Researcher: The target is a type IV toxin-antitoxin system AbiEi family antitoxin domain-containing protein from Holophagaceae.

Target sequence: MVTQVIALMRERGVLRPMDLDQFGLPPGCLAQMYRRGLLERSGRGLYTLADGEWTEHHTLLEASRRVPNGIIGLLSALRFHELTLEMPHEVWMLVSRKARHPGVDYPVLRVFRCEPERLATGVIHPVIEGTPVPVTDVPRTVADCFKHRRQVGLDVAVQALKEALQRRLSTPADLAEAARQGRVWNLMRPYMEAIL

Starting minibinder: MEELLEEVKQIEKDEKDFLELLEFLRKDFIEKIKEAIEEKKSGRKVLRIVENYERYVKDSTDNFLNDVDDTIIDMKEIIKEELKKSGGGNS

The predicted pose of the binder on its target:
């Protein structure tokens, strides 16, 4: 029974009690396994395996679900793009300057505001656990980190710039254009020139 | 040097946007406190509301300081270029 449910869970990702009927399993076994700590409960009657079954980017998906008009950015996007060794404790998001502040308890968010017209430029939609999640692209992410350097750390932004260029994840032209759009080109330029 | 006037206008815009954001954050905070009192939320939940407000104000202030710094950097570049023209540049 337990082994059979775990196998189904690995195959499907989530189960509801009603999903068990077609396999001849007792409807109460998910609740029993949850009380034993073998499963987690994710909302109204949805069960997943406890521990280690989510991708490393699961919290980005949770944040995107709860803030649908927000974009994953800054340190969280740097981590997503593998441009930093920093591990953020919060999900860093960009929202419209005009948006209400998100009333979200989980995940813990760090919110940065930008002009509404900037919410589409330099944004990609990688699929995380079956769902497209808006994330700033590499050149935009680097430029935004220079823009918000007091919070990100200038050393982190400079290292990300170096990594992006050395690993050819962006071009000098694309990075310069993103920096001009963010009004940080004059700040970033001497660092780029020193790296090249 | 008329380029400097555009940078001064940018400072004014950034200051206005910052002040509007602070007003929004204060109003949102007051509303959340009132709701927490009406719903008799725990002291831990009220503390989280207060801590979030503190963080939001600090981050917004840092963003404004970054904007001012960026504008000052741009102004310095404009002035440096003008000084090269006036001083007869040595290179």
């Amino acid at each position: 029974m337990v082994t059979q449910v775990i196998a189904l869970m690995r195959e499907r990702g989530v189960l509801r009690p009603m999903d068990l009927d077609q396999f001849g399993l007792p409807p109460g076994c998910l609740a029993q396994m949850y009380r034993r700590g073998l499963l987690e409960r994710s909302g109204r009657g949805l069960y997943t395996l406890a521990d280690g079954e989510w991708t490393e980017h699961h919290t980005l998906l949770e944040a995107s679900r709860r803030v649908p008009n927000g974009i994953i950015g800054l340190l969280s996007a740097l981590r997503f793009h593998e441009l930093t060794l920093e591990m953020p404790h919060e999900v860093w998001m960009l929202v419209s300057r005009k948006a209400r502040h998100p009333g979200v308890d989980y995940p813990v968010l760090r919110v940065f505001r930008c002009e509404p017209e900037r919410l589409a430029t330099g944004v990609i939609h990688p699929v995380i656990e079956g769902t497209p999640v808006p994330v700033t692209d590499v050149p935009r992410t680097v430029a935004d980190c220079f823009k918000h350097r007091r919070q990100v750390g200038l050393d982190v932004a400079v290292q990300a710039l170096k990594e992006a260029l050395q690993r050819r994840l962006s071009t000098p032209a694309d990075l310069a254009e993103a920096a001009r759009q963010g009004r940080v080109w004059n700040l970033m330029r001497p660092y780029m020139e020193a790296i090249l | 040097m008329e380029e400097l006037l555009e940078e001064v206008k940018q400072i004014e815009k950034d200051e206005k946007d910052f002040l509007e954001l602070l007003e929004f954050l204060r109003k949102d905070f007051i509303e959340k406190i009132k709701e927490a009192i009406e719903e008799k939320k725990s002291g831990r939940k009220v503390l989280r509301i207060v801590e979030n407000y503190e963080r939001y104000v600090k981050d917004s202030t840092d963003n404004f300081l970054n904007d001012v710094d960026d504008t000052i950097i741009d102004m310095k570049e404009i002035i440096k270029e003008e000084l090269k023209k006036s001083g007869g540049g040595n290179s």

Modeller: All the structures and effects discussed here come from computer predictions of the complex, and none is measured.

Researcher: What does K32Q do in the binder's first helix?

Modeller: It is predicted to leave stability about where it is. Neither lysine nor glutamine holds a steady contact with the target in these models, so removing the charge has little evident effect. The starting design remains the reference, the best so far against which each mutant is compared.

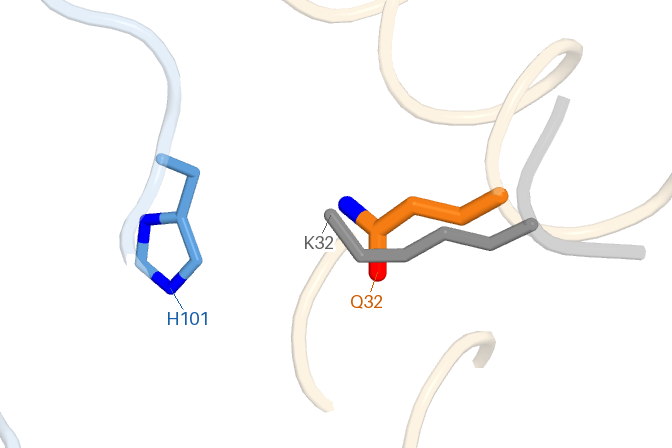
The K32Q replacement is shown near target His101, with the old side chain in gray, the new one in orange and the target in blue. Dashes in these pictures mark polar contacts in a single prediction; the description keeps to bonds found in a majority of the models.

Researcher: What about L21M in the first helix, together with R48F and D69E in the second?

Modeller: This mutant is predicted to stabilize the complex, and it becomes the reference with all three replacements. Binder Met21 rests against target Arg113, as the leucine does. At binder position 48, arginine only grazes target Asp105, whereas phenylalanine lies against it. Binder Asp69 forms a salt bridge with target Arg150, and the longer glutamate reaches Arg149 as well. That extra reach toward a positive patch is a plausible benefit, but the replacements come together and none can take the credit alone.

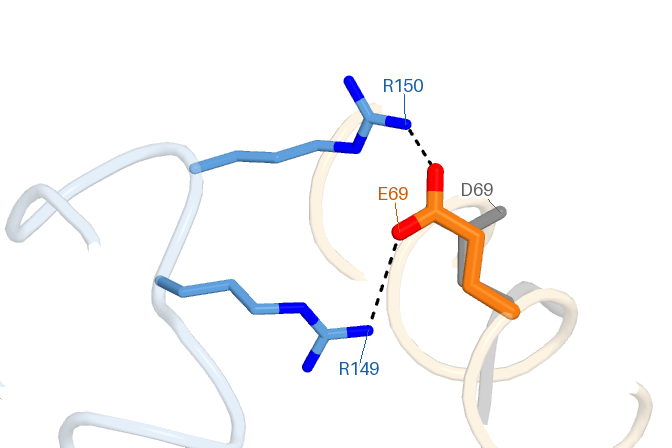
The binder's D69E replacement is shown with target Arg149 and Arg150.

Researcher: How does L65K fare in the second helix?

Modeller: It is expected neither to help nor to hurt, so the reference keeps Leu65. Both side chains lie against target Arg150. A positive residue beside an arginine might seem costly, but lysine's hydrocarbon stem can probably stand in for leucine while its charged tip points elsewhere.

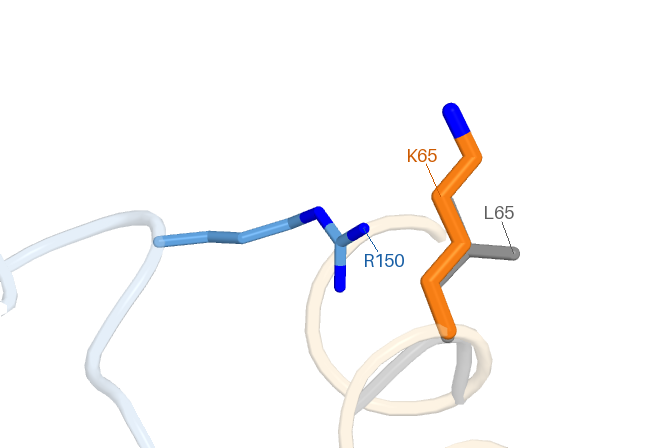
The binder's L65K replacement is shown with target Arg150.

Researcher: And N63I, in the same helix?

Modeller: That replacement is predicted to destabilize the complex, and Asn63 stays. The binder's asparagine hydrogen bonds to target His148 and Gln151. Isoleucine has no polar group to do that, and it only brushes those residues and target Phe112. Binder Phe24, Phe48 and Asp62 also lose contacts. The likely lesson is that a hydrophobic side chain is a poor trade for a well-placed amide when it finds little to nestle against.

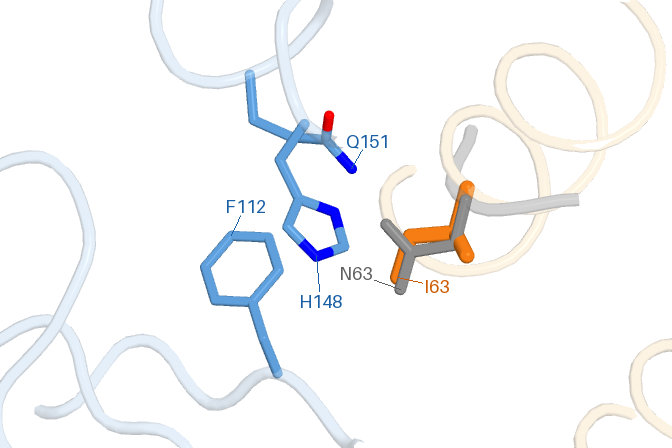
The binder's N63I replacement is shown with target Phe112, His148 and Gln151.

Researcher: What happens with K45R?

Modeller: No real change in stability is predicted. From the binder's second helix, lysine and arginine each form a salt bridge with target Asp105, so either positive group seems to serve. The reference retains Lys45.

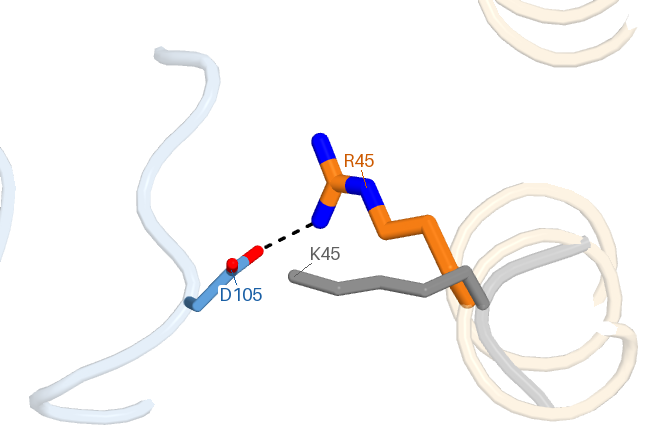
The binder's K45R replacement is shown with target Asp105.

Researcher: What is the effect of Y56E?

Modeller: It is expected to help, and Glu56 joins the reference. Binder Tyr56, in the second helix, lies against target His101 and hydrogen bonds to it. Glutamate lacks that hydrogen bond in this model, but it stays against the histidine and adds a salt bridge to Arg113, on a target strand. Pairing with that positive charge probably outweighs the loss of the ring. The binder's first helix also gains contacts with target Arg97 and Arg100, although binder Lys13 loses its salt bridge to target Glu115.

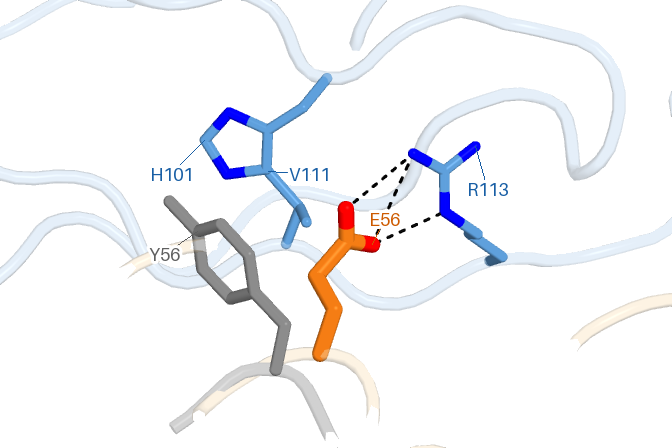
The binder's Y56E replacement is shown with target His101, Val111 and Arg113.

Researcher: How about D62T, further along that helix?

Modeller: The complex is predicted to be about as stable as before, so Asp62 is kept. The binder's aspartate sits against target Arg150 without forming a salt bridge, and threonine touches both Arg150 and Gln151. With no charge pair to break, the acid appears dispensable here.

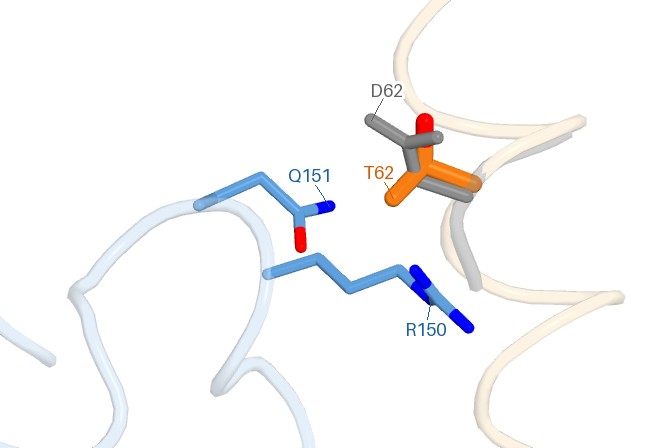
The binder's D62T replacement is shown with target Arg150 and Gln151.

Researcher: Suppose E31A, E69I and I73V are combined.

Modeller: Together they are predicted to destabilize the complex greatly, and none is carried forward. Binder Glu31 has only a glancing contact with target Arg100, which alanine loses. Binder Ile69 merely skims target Arg149, where glutamate forms salt bridges with both Arg149 and Arg150. Shortening binder Ile73 to valine preserves contact with target Asn186 but gives up Leu187. Binder Asp62 picks up a salt bridge to target Arg150, which evidently does not make up the difference. Losing the acid at 69 is the most obvious chemical cost, though this mutant does not isolate it.

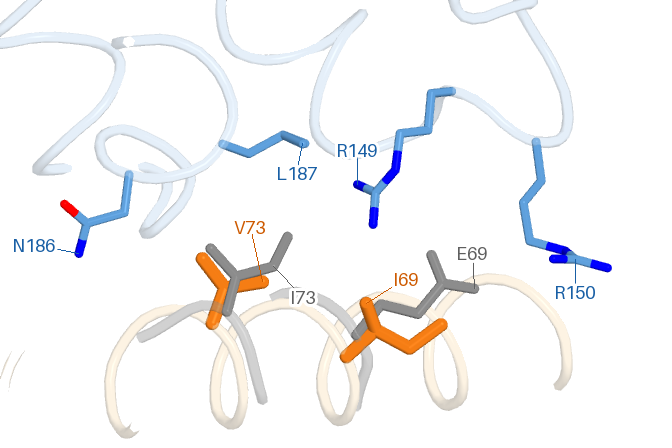
The binder's I73V and E69I replacements are shown with target Arg149, Arg150, Asn186 and Leu187.

Researcher: And E31D, K32W and I73V together?

Modeller: Their net effect is expected to be neutral, and the reference is unchanged. Binder Asp31 has no steady target contact, and Val73 again misses target Leu187. In the current reference, binder Lys32 hydrogen bonds to the backbone of target His101 but sits close to the like charge of Arg100. Tryptophan instead lies against target His101 and Gly103.

Gains and losses could be cancelling. Still, this mutant tolerates both Val73 and the lost contact at 31, which strengthens the suspicion that E69I is the main problem in the previous one.

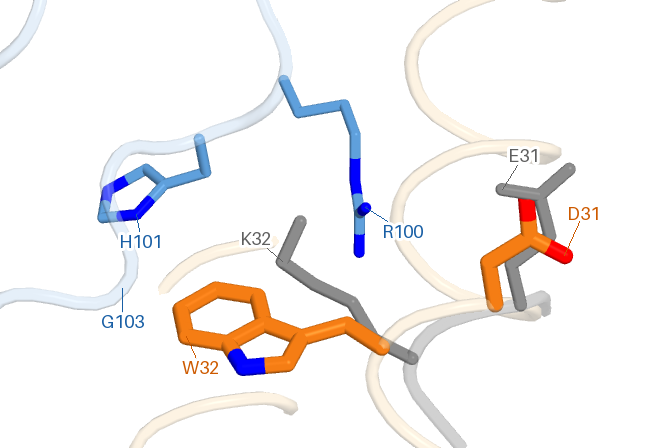
The binder's K32W and E31D replacements are shown with target Arg100, His101 and Gly103.

Researcher: What comes of E35D, F48W and D59Y?

Modeller: This combination is expected to hurt, so it is set aside. In the binder's first helix, Glu35 forms a salt bridge with target Arg100 that the shorter aspartate does not make. Binder Trp48 covers the same target residues as phenylalanine, Gly103 through Asp105. At binder position 59, tyrosine lies against target Arg110 and Gln151 and hydrogen bonds to the arginine, but aspartate's salt bridge to Arg110 and a backbone hydrogen bond with Gln151 are gone. Binder Arg55 also loses its salt bridge to target Glu90. Weaker charge pairing is a reasonable explanation, though the blame cannot be assigned to one replacement.

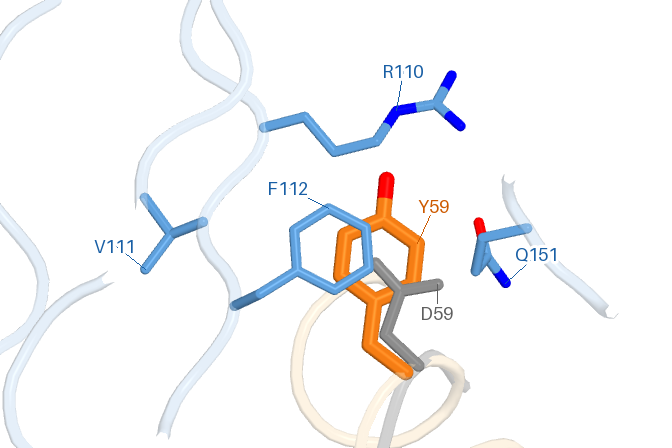
The binder's D59Y replacement is shown with target Arg110, Val111, Phe112 and Gln151.

Researcher: What does K32D do on its own?

Modeller: It is predicted to stabilize the complex, and the reference now includes Asp32. The binder gives up lysine's hydrogen bond to the backbone of target His101, but a like-charge encounter with target Arg100 becomes a salt bridge. Glutamine and tryptophan also remove the positive charge, with no gain in their mutants, although those differ at other positions too. This suggests that the benefit comes from supplying an opposite charge, beyond simply relieving repulsion.

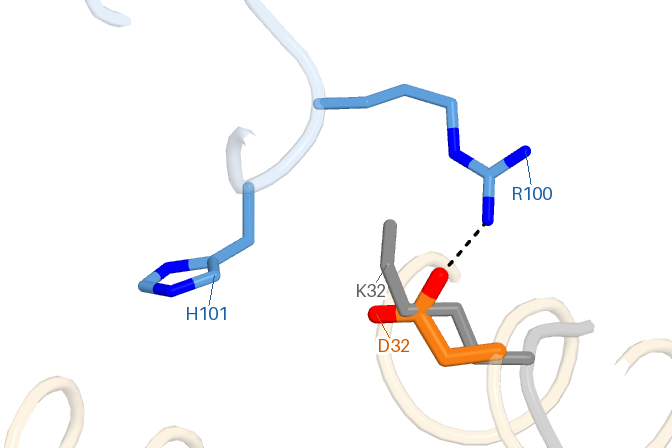
The binder's K32D replacement is shown with target Arg100 and His101.

Researcher: How does E56N compare?

Modeller: Asparagine there is predicted to destabilize the complex, so Glu56 stays. In this reference, the binder's glutamate both lies against target His101 and hydrogen bonds to it, while pairing with target Arg113. The shorter, neutral asparagine keeps only the hydrogen bond, and some first-helix contacts with the target loop from Lys98 to His101 also disappear. Tyrosine and asparagine can each hydrogen bond to the histidine, yet each ranks below glutamate, which points to the Arg113 salt bridge as the useful feature.

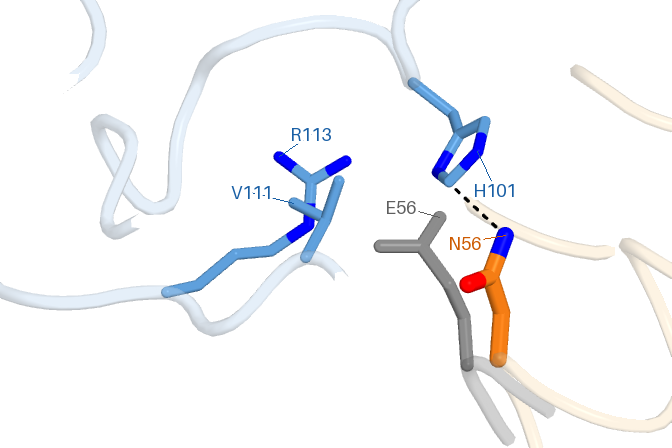
The binder's E56N replacement is shown with target His101, Val111 and Arg113.

Researcher: What about D62L?

Modeller: It is expected to make little difference, and the reference keeps its aspartate. Like threonine, the binder's leucine touches target Gln151 as well as Arg150. Acidic, polar and hydrophobic side chains all fare alike at 62, so this position seems to ask for no particular chemistry.

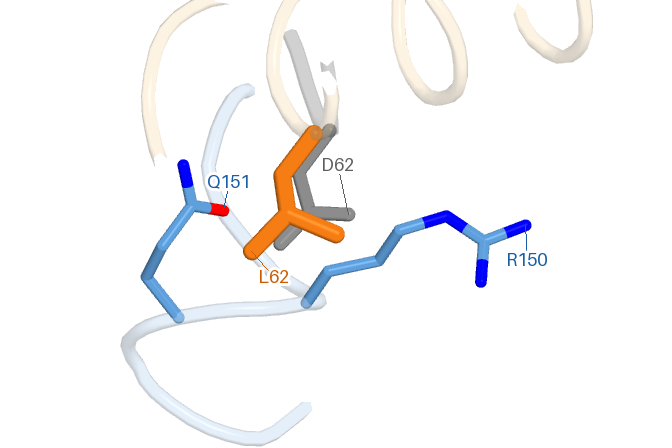
The binder's D62L replacement is shown with target Arg150 and Gln151.

Researcher: What follows from Q10W, M21Y and D70W together?

Modeller: They are expected to hurt severely, and all are left out. In the reference, binder Gln10 lies against target Arg183, binder Met21 against target Arg97 and Arg113, and binder Asp70 forms salt bridges with target Lys147 and Arg149. The mutant's placement on the target is too uncertain for its contacts to be described. Bulky aromatic rings might crowd these sites, but that is conjecture, and the responsible replacement is unknown.

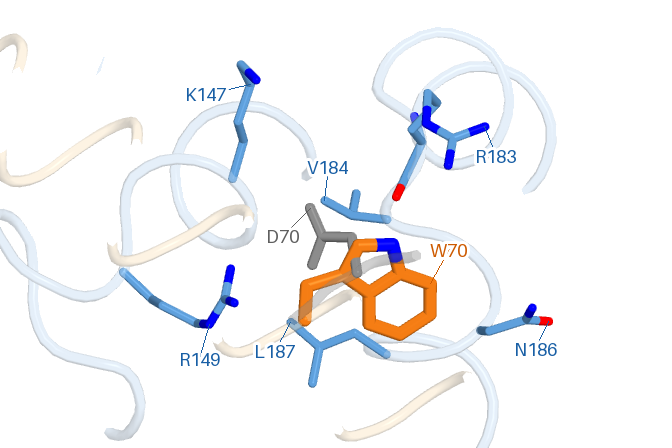
The binder's D70W replacement is shown with target Lys147, Arg149, Arg183, Val184, Asn186 and Leu187.

Researcher: And D70N alone?

Modeller: Predicted stability is essentially unchanged, and Asp70 is retained. The binder trades its salt bridges from this position to target Lys147 and Arg149 for a hydrogen bond to Arg149. The charge at 70 therefore seems optional, perhaps because binder Asp67 and Glu69 serve the same patch, and its loss alone is unlikely to explain the previous mutant. Binder Asn63 also loses its hydrogen bonds here, while settling against target His148. The contacts do not explain why that costs nothing, which tempers the hydrogen-bond explanation for N63I.

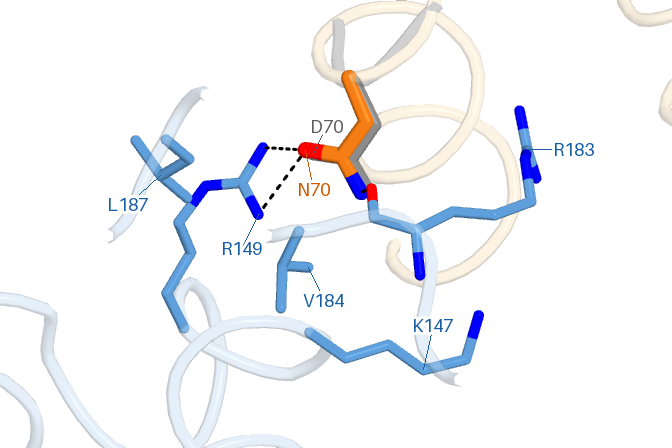
The binder's D70N replacement is shown with target Lys147, Arg149, Arg183, Val184 and Leu187.

Researcher: Which design is best overall?

Modeller: It is the reference carrying L21M, K32D, R48F, Y56E and D69E. It is predicted to form a much more stable complex than the starting design, with a confidently modelled interface.

Final sequence: MEELLEEVKQIEKDEKDFLEMLEFLRKDFIEDIKEAIEEKKSGRKVLFIVENYEREVKDSTDNFLNDVEDTIIDMKEIIKEELKKSGGGNS

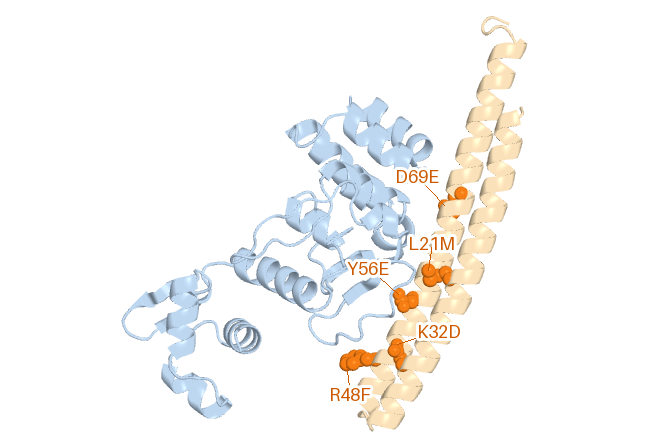
The whole final complex is shown with the target in pale blue, the binder in pale orange and the side chains that differ from the start as orange spheres.

Researcher: What does this target want from a binder?

Modeller: The predictions favor acidic side chains placed to reach its many arginines. The clearest cases are binder Asp32 against target Arg100 and binder Glu56 against target Arg113. Binder Glu69, facing target Arg149 and Arg150, and binder Glu35 and Asp59, facing target Arg100 and Arg110, fit the pattern, although their evidence comes from combined replacements.

They also favor keeping binder Asn63 beside target His148 and Gln151. Binder Met21, Phe48 and Ile73 supply nonpolar contact, with their individual worth unresolved. Binder positions 62 and 65 accept varied side chains, 45 takes lysine or arginine, and 70 takes aspartate or asparagine.

The models argue against isoleucine at binder position 63, a neutral side chain at 56 and lysine at 32. More tentatively, they discourage stripping or shortening the acids at 35, 59 and 69, and adding bulky aromatics at 10, 21 and 70 together.